# Fitting a nanobody to an adhesin from Jiulongibacter sediminis

A protein surface that mixes oily side chains, exposed backbone and charges poses an awkward chemical problem. A binder has to cover the nonpolar parts closely while replacing the hydrogen bonds that the polar parts would otherwise make with water. The site on this adhesin from Jiulongibacter sediminis was such a surface, assembled from a helix, several strands and their connecting loops.

Target sequence: MVSFTETAKKKILEALSQPGISESYALRLGLSGGACAGKYIIGFDQKAADDDKYFIDGIPVIIAKKHLMYLMGKKVDYKTENNESFFGIE

The binder was a nanobody (VHH) of 123 residues. Starting sequence: QVQLQESGGGLVQAGGSLRLTCALSERLRFAYVHGWFRQPPGKEREFVASLNMFDGSTHYTDSVKGRFTISRDNAENTLYLQMNSLKTEDTAVYYCAASRSVSPRSPEDYDYWGQGTQVTVSS

Here is the predicted structure of the unmutated complex.
């Protein structure tokens, strides 16, 4: 299953506390584009019919069924480089 | 069905100000990064500013630093670009965009685009 570093977990939980995020929102992890050119995606989104929902380290996570195999064993981190902060999935 | 809609463009004299507005659909409300791009006449679309929705951090292209400000109204799902001290070289079609990519560094990393609003700066 996917895992989170402590820095990523903290950032995501803080972001889930934003005004206007209802219980219908969860952290979407997935891929965009084709398998050869796909990029990891992240953001808050609502569950769709082709998603499964998980709870990982207290984080509500949604993943499209077709994306799950590409996320298994991946780790989500929050990094700062050159004064820019971003998530990485490795 | 997913929409970004820009407004607020127009004709303004050099040294003036404009505020562009982008209405975001509910699904894009909490996308990872929102941004503004522009396409000057006869040129490629270029990055202007971005706002990370998780930590509120911003990034600007060098030519607009200190003059342009990206911001968001948390309650109205609206993204803004405040443009001050406008110059004739700021003339362009301005586009609102959203990305779900974990490392959105270029236009190719943005998944959703508005239709654009024209800004014309006269001398």
């Amino acid at each position: 299953m996917v895992s989170f570093t402590e820095t990523a977990k903290k950032k995501i939980l803080e972001a889930l506390s934003q005004p206007g995020i209802s219980e219908s929102y969860a952290l979407r992890l997935g891929l965009s584009g084709g398998a050869c050119a796909g990029k990891y995606i992240i953001g808050f989104d609502q569950k769709a019919a082709d998603d499964d929902k998980y709870f990982i380290d207290g984080i509500p996570v949604i993943i499209a069924k077709k994306h799950l195999m590409y996320l298994m064993g991946k780790k989500v981190d929050y990094k700062t480089e050159n004064n820019e902060s971003f998530f990485g999935i490795e | 069905q997913v929409q970004l809609q820009e407004s607020g463009g127009g004709l303004v004299q050099a040294g003036g100000s404009l505020r562009l507005t982008c209405a975001l659909s509910e699904r894009l409300r909490f996308a990872y990064v929102h941004g503004w791009f522009r396409q000057p006449p006869g040129k490629e679309r270029e990055f202007v500013a971005s706002l990370n929705m998780f930590d509120g951090s911003t990034h600007y292209t060098d030519s607009v630093k200190g003059r342009f400000t990206i911001s968001r109204d948390n309650a109205e799902n609206t993204l803004y670009l405040q443009m001050n001290s406008l110059k004739t070289e700021d003339t362009a079609v301005y586009y609102c965009a959203a990305s779900r990519s974990v490392s959105p560094r270029s236009p190719e990393d943005y998944d959703y685009w508005g239709q654009g609003t024209q800004v014309t700066v006269s001398s």

Residues are numbered sequentially along each chain, without an antibody numbering scheme. All structures and binding effects described here were computed, and none was measured. A script chose the substitutions, and each design was built on and compared with the current lead, initially the starting sequence. Substitutions always refer to the binder, whose three binding loops are CDR1, CDR2 and CDR3.

## The CDR1 and CDR2 contacts

According to the prediction, E26V+Y32T+F54L made the binder far worse at holding the target. In CDR1, E26 had hydrogen-bonded to target Y25, while Y32 had rested on target I42 and F87 and bonded to the latter's backbone. F54 in CDR2 had covered target A15, L27, G43, F44 and F87. No reliable bound structure emerged, perhaps because smaller side chains could not replace two rings.

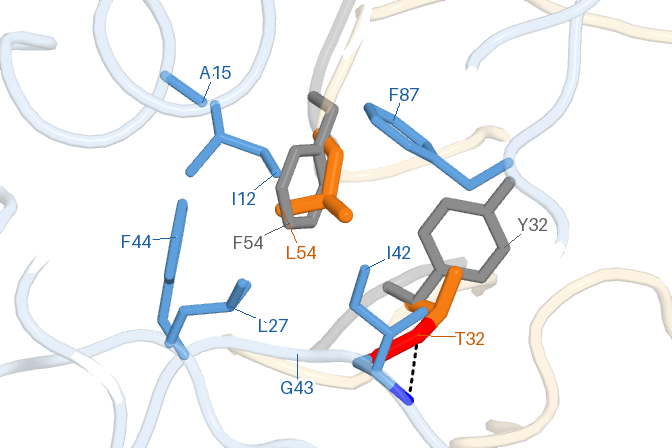
F54L and Y32T near target I42, F44 and F87, with old side chains gray, new ones orange and target residues blue. In every panel, a dashed line is a polar contact in that particular model; the text counts only contacts that most of the models share.

The predicted interaction between the target and the F30M+F54D+D109T variant suffered badly, and its placement was uncertain. Binder F30 in CDR1 had lain against target G20, I21, Y25 and F44, and D109 in CDR3 had formed a salt bridge with target K39. Threonine lacks that charge, while aspartate at 54 would bring one into an oily patch, where shedding water is costly.

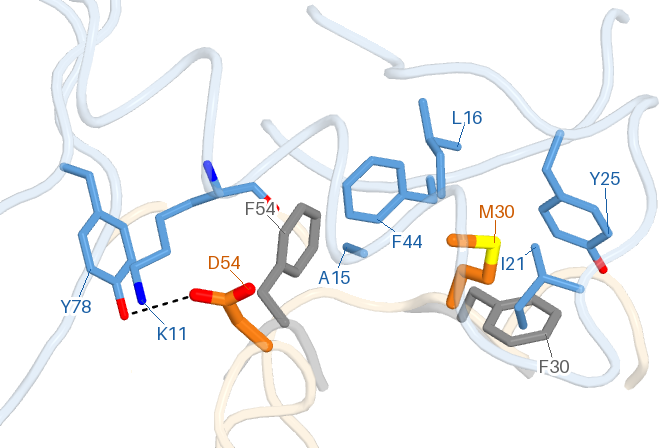
F30M and F54D near target A15, I21, Y25 and F44.

With E26I+F30Y, affinity for the target was expected to decrease. Binder Y30 retained most of the phenylalanine's packing and hydrogen-bonded to the backbone of target G20. I26, however, made no lasting contact, and losing the bonds to target Y25 may have outweighed that gain.

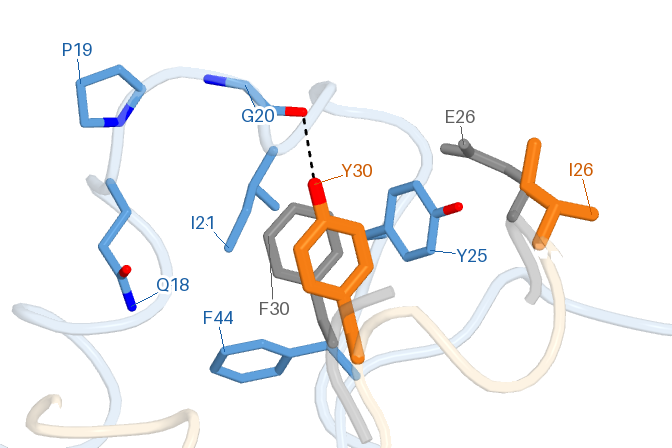
F30Y and E26I near target G20, I21, Y25 and F44.

In this model, R27Y+D55N+S101G appeared to leave the binder much worse at binding the target. Binder R27 had formed a salt bridge with target D45, D55 had touched target K11 and bonded to Y78, and S101 had only grazed the surface. The variant had no dependable docking position. Removing two charges and loosening CDR3 with glycine could each have contributed.

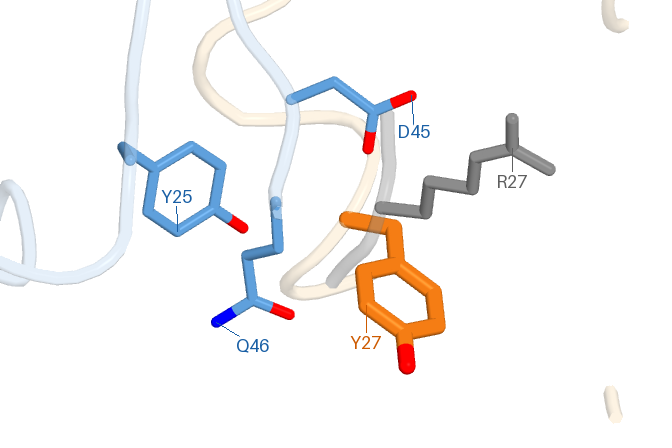
R27Y near target Y25, D45 and Q46.

## The CDR3 strand and the surrounding loops

By the prediction, F54V+R100K greatly weakened the binder's hold, leaving no credible complex. Binder R100 in CDR3 had packed against target I41 and paired backbones with I42. Lysine keeps both the charge and the backbone groups, so suspicion fell more on valine, which has much less reach than the ring at 54.

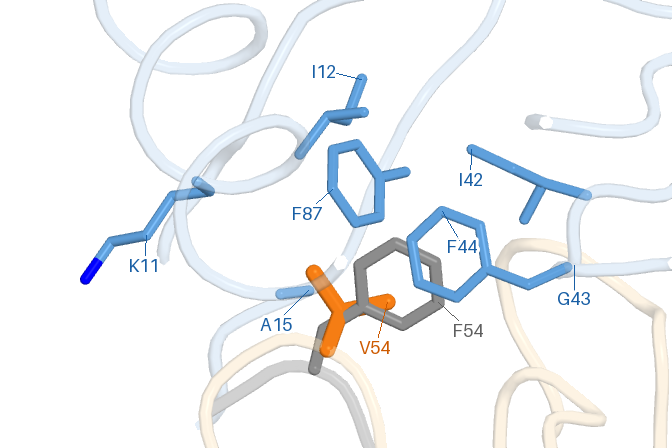
F54V near target A15, I42, F44 and F87.

For the R29E+D111R variant, the computed interaction suffered severely, and the binder could not be placed with confidence. Binder R29 in CDR1 had only brushed target P19 and G20, as D111 in CDR3 had brushed target S32. Such faint contacts did not explain the result of these two charge reversals.

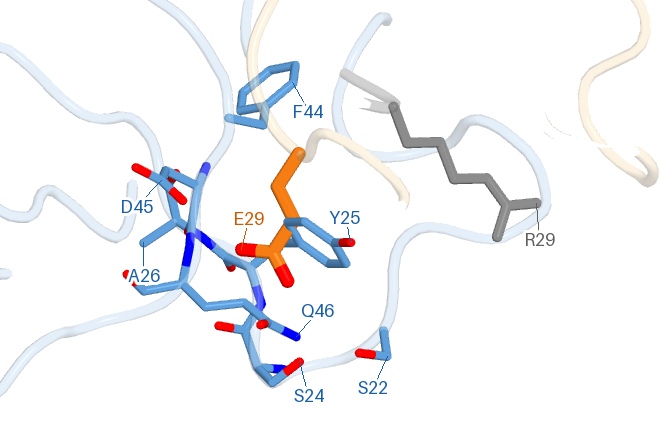
R29E near target S22, Y25 and D45, with the variant overlaid on the earlier design's pose.

Affinity was predicted to fall with R100K+S103D. Binder K100 kept the contacts with target I41 and I42 and avoided the arginine's close approach to the like-charged target R28. D103 settled against target F86. Yet in CDR1, the backbone bonds from E26 to target Y25 and from F30 to target F44 disappeared, suggesting that changes in one loop could unsettle another.

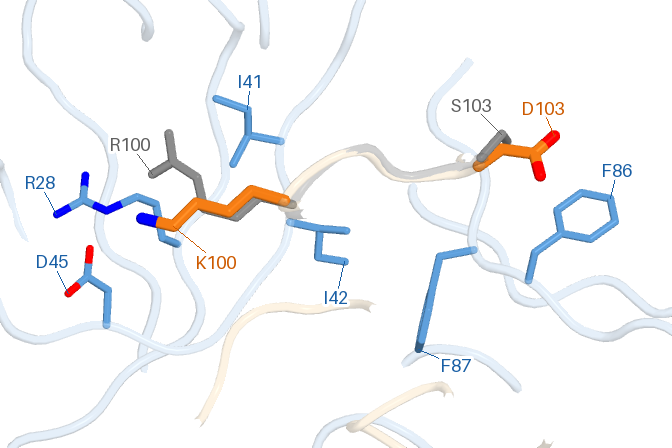
R100K and S103D near target R28, I41, I42 and F86.

In the model, F30L+F54Y left the binder far poorer at binding, with no well-defined pose. Both rings had leaned on target F44. Leucine offers no flat face, and tyrosine adds a hydroxyl that needs room and a partner, so either could have spoiled the fit.

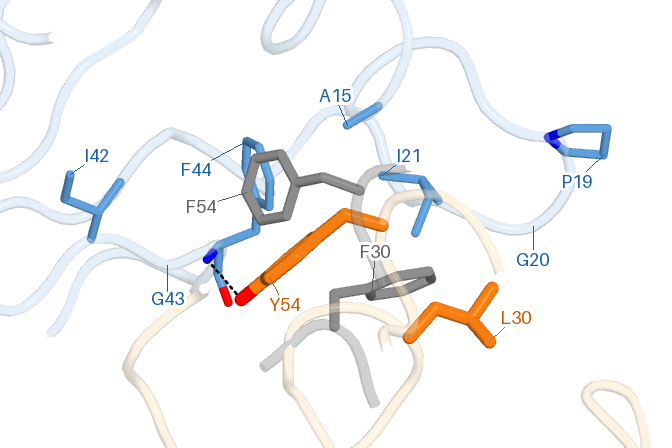
F54Y and F30L near target A15, I21 and F44.

According to the prediction, R27Y+F30L+F54Y also made the binder much worse at holding the target. This design repeated the previous pair and gave up the charge that bridged to target D45. Adding a ring at binder position 27 did not restore a trustworthy complex.

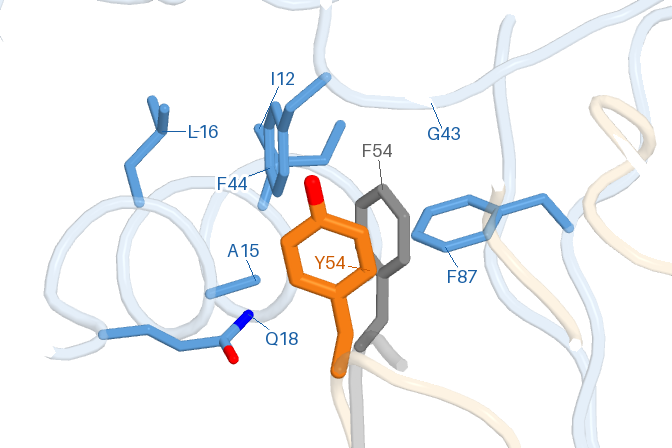
F54Y near target I12, A15, F44 and F87, with the variant overlaid on the earlier design's pose.

The modelled interaction between the target and the H59N+R100Y variant suffered. Binder Y100 kept the backbone bond to target I42 and extended its packing from I41 to I42 and G43. In CDR2, however, N59 lost the histidine's hydrogen bond and packing with target E84, a plausible cost of the shorter side chain.

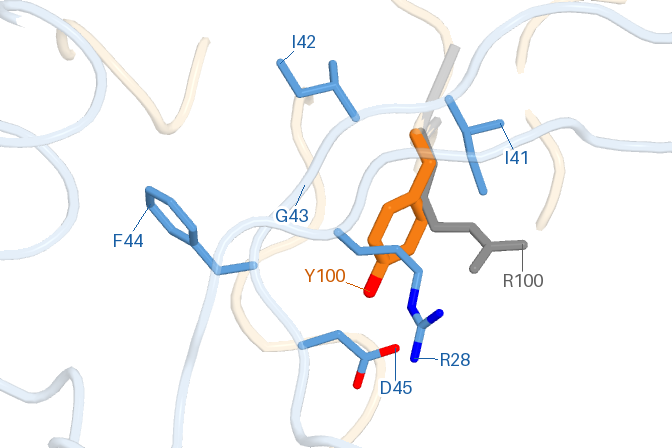
R100Y near target R28, I41, I42 and G43.

## The aromatic cluster and its neighbours

In the event of F30Q+F54L, affinity was expected to drop sharply. Glutamine put a polar amide where a ring had met target I21, Y25 and F44, and leucine offered less surface at 54. The pose became uncertain, consistent with at least one of these rings anchoring the binder.

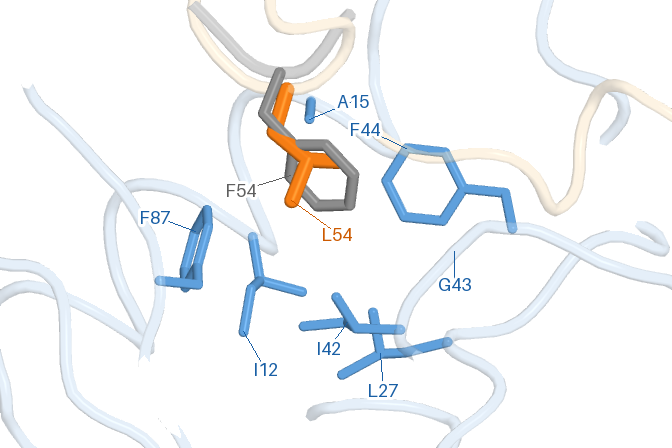
F54L near target A15, L27, F44 and F87.

In this model, F30I+N52R seemed to leave the binder far worse at binding, again without a convincing pose. Binder N52 in CDR2 had scarcely reached target S85. A long, charged arginine might have crowded that spot, or branched isoleucine might have fitted poorly in place of the ring at 30.

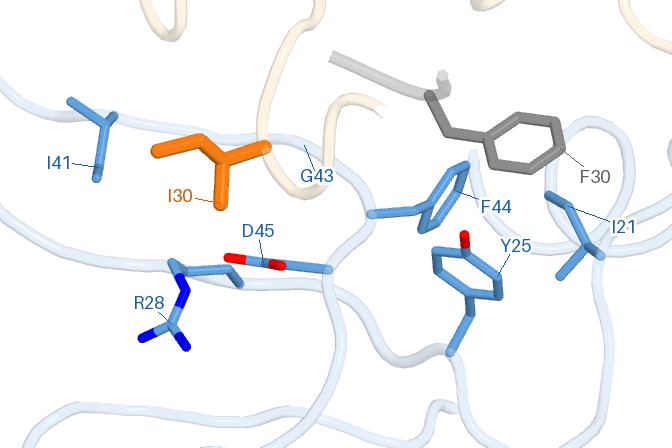
F30I near target I21, Y25 and F44, with the variant overlaid on the earlier design's pose.

The prediction was that V33I+S103N made the binder better at holding the target, and this design became the current lead. Binder position 33 in CDR1 had no persistent target contact before or after. N103 only skimmed target F86, where serine had skimmed F86 and F87. The contacts left the gain unexplained.

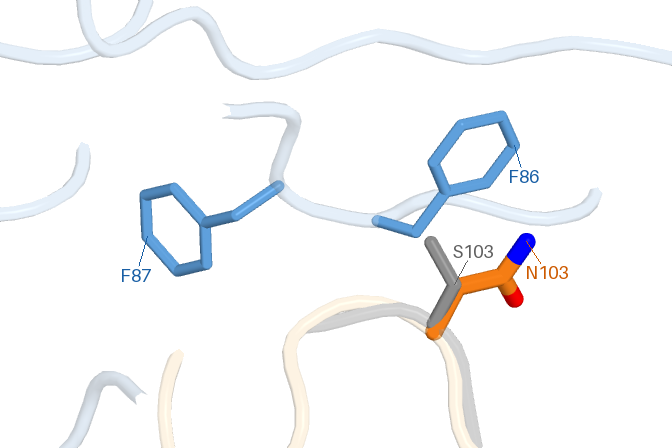
S103N near target F86 and F87.

With the F30Q+Y32R variant, the predicted interaction suffered heavily, and no binding position could be trusted. Both substitutions replaced CDR1 rings with flexible polar chains, probably poor partners for target I21, I42, F44 and F87.

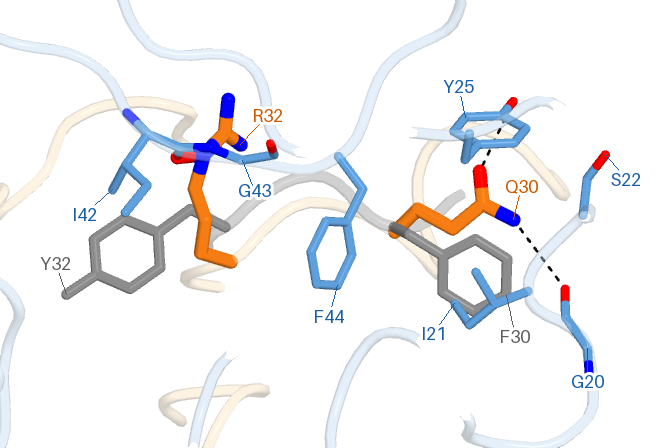
F30Q and Y32R near target I21, Y25, I42 and F44.

## CDR3 beside target S32 and K39

With S101T+D111R, affinity was expected to increase, and the pair was carried into the current lead. Binder T101 packed against target K39, whereas serine had only grazed Y40 and I41. R111 lightly touched target S32 and G33. New hydrogen bonds linked binder A31 and N52 to the backbones of target F44 and S85, respectively, and binder R100 no longer sat close to target R28.

Threonine's extra methyl group may have helped seat the loop. D111R had also appeared in the much weaker R29E+D111R design, so that earlier loss probably reflected R29E or the combination.

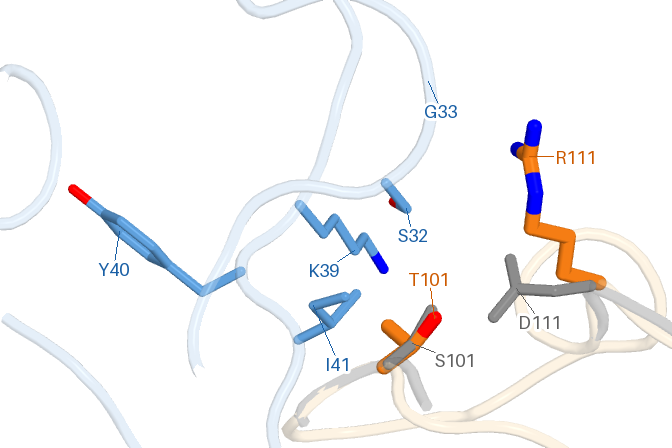
S101T and D111R near target S32, G33, K39 and I41.

In this model, M53G+T101S appeared to make the binder far worse at binding. Binder G53 in CDR2 kept the backbone bond to target Q18 but lost methionine's packing on F44, and S101 lost the packing on target K39. The bond from binder A31 to target F44 also vanished. Trimming nonpolar surface from two loops may have loosened the whole fit.

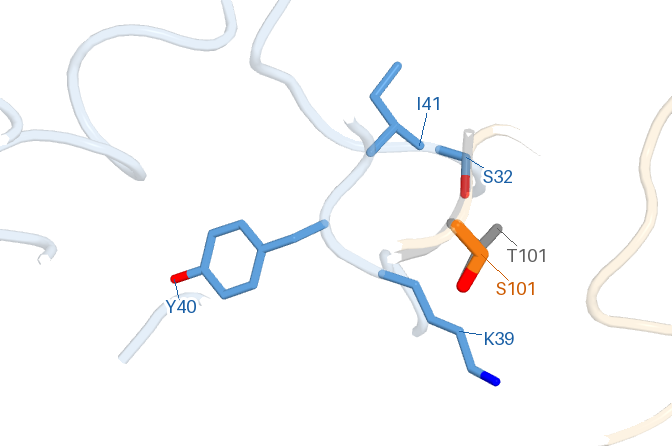
T101S near target S32, K39, Y40 and I41.

According to the prediction, S99T+T101I+P107A strengthened the binder's hold, and all three entered the current lead. Binder I101 packed against target S32 as well as K39, while CDR3 positions 99 and 107 remained without stable target contacts. Binder I33 now reached target F86, and R111 hydrogen-bonded to target S32. Lysine has a long hydrocarbon stem that could suit isoleucine, although the other two substitutions might have helped by shaping the loop.

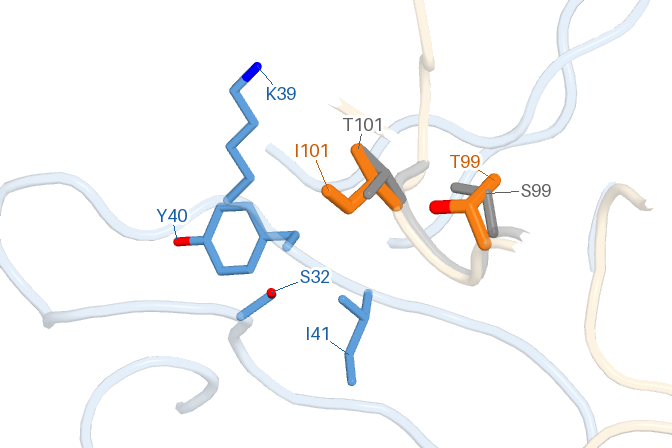
T101I and S99T near target S32, K39, Y40 and I41.

## The nonpolar patch beneath CDR2

The computed interaction between the target and the R27Y+F54P variant suffered greatly. Binder Y27 hardly reached target D45, and the salt bridge was gone. F54 had by now spanned target I12, A15, L27, G43, F44 and F87, of which proline retained only F87. A new backbone bond to target Q18 apparently could not make up for these losses.

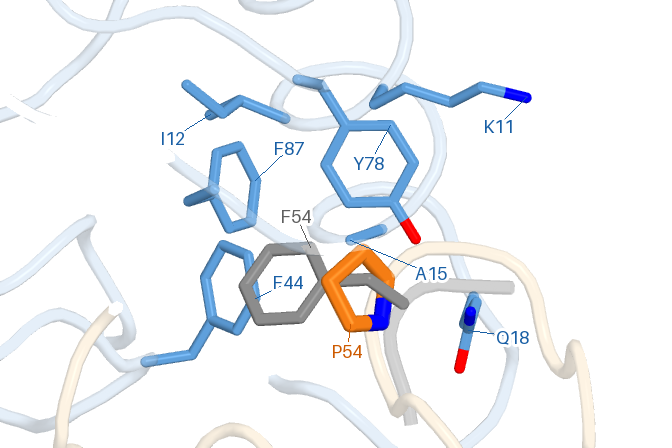
F54P near target A15, Q18, F44 and F87.

In the event of F54I+V102I, affinity was predicted to decrease. Binder I54 packed against target A15, I42, F44 and F87 but missed I12, L27 and G43. In CDR3, I102 kept valine's backbone bond to target Y40 and most of its packing, exchanging target I41 for G88. Binder Y32 and N52 also lost their bonds to target F87 and Y78, respectively. Isoleucine at 54 seemed only a partial stand-in for the ring.

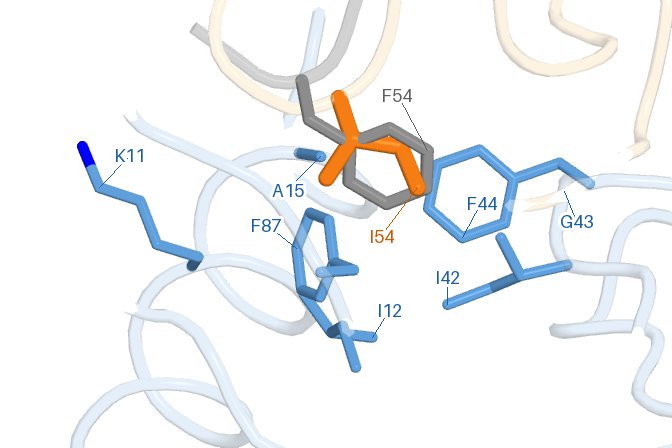
F54I near target A15, I42, F44 and F87.

## What this target wants from a binder

The best design overall carried V33I+S99T+S101I+S103N+P107A+D111R relative to the start. It was predicted to bind far better than the starting nanobody, with a confidently modelled interface.

Final sequence: QVQLQESGGGLVQAGGSLRLTCALSERLRFAYIHGWFRQPPGKEREFVASLNMFDGSTHYTDSVKGRFTISRDNAENTLYLQMNSLKTEDTAVYYCAATRIVNPRSAEDYRYWGQGTQVTVSS

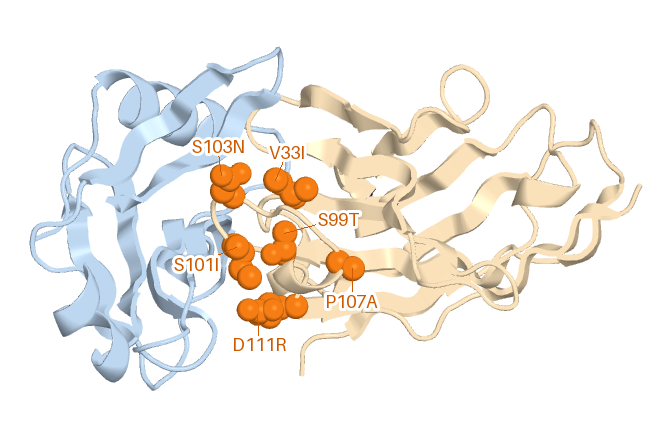
The final complex, with the target pale blue, the binder pale orange and side chains that differ from the start as orange spheres.

The predictions favored an aromatic core: binder F54 on the patch around target A15, F44 and F87, F30 against target I21, Y25 and F44, and Y32 over target I42 and F87. Every design that replaced one of these rings lost ground, although no substitution was ever tested alone. Binder M53 added nonpolar cover on target F44.

Backbone pairing tied binder F30 and A31 to target F44, R100 to target I42, and V102 to target Y40, with the valine also packing among nonpolar side chains. Around this core, the favored design kept salt bridges from binder R27 and R100 to target D45 and from D109 to target K39. Its hydrogen bonds joined binder E26 to target Y25, N52 and D55 to target Y78, H59 to target E84, and R111 to target S32.

The predicted gains came in designs that changed residues with little or no initial contact, with the clearest trend toward a branched, more nonpolar side chain at binder position 101 beside target K39. The predictions favored filling out such margins, and argued against shrinking the aromatic anchors, making them polar or charged, or trading away the polar contacts around them.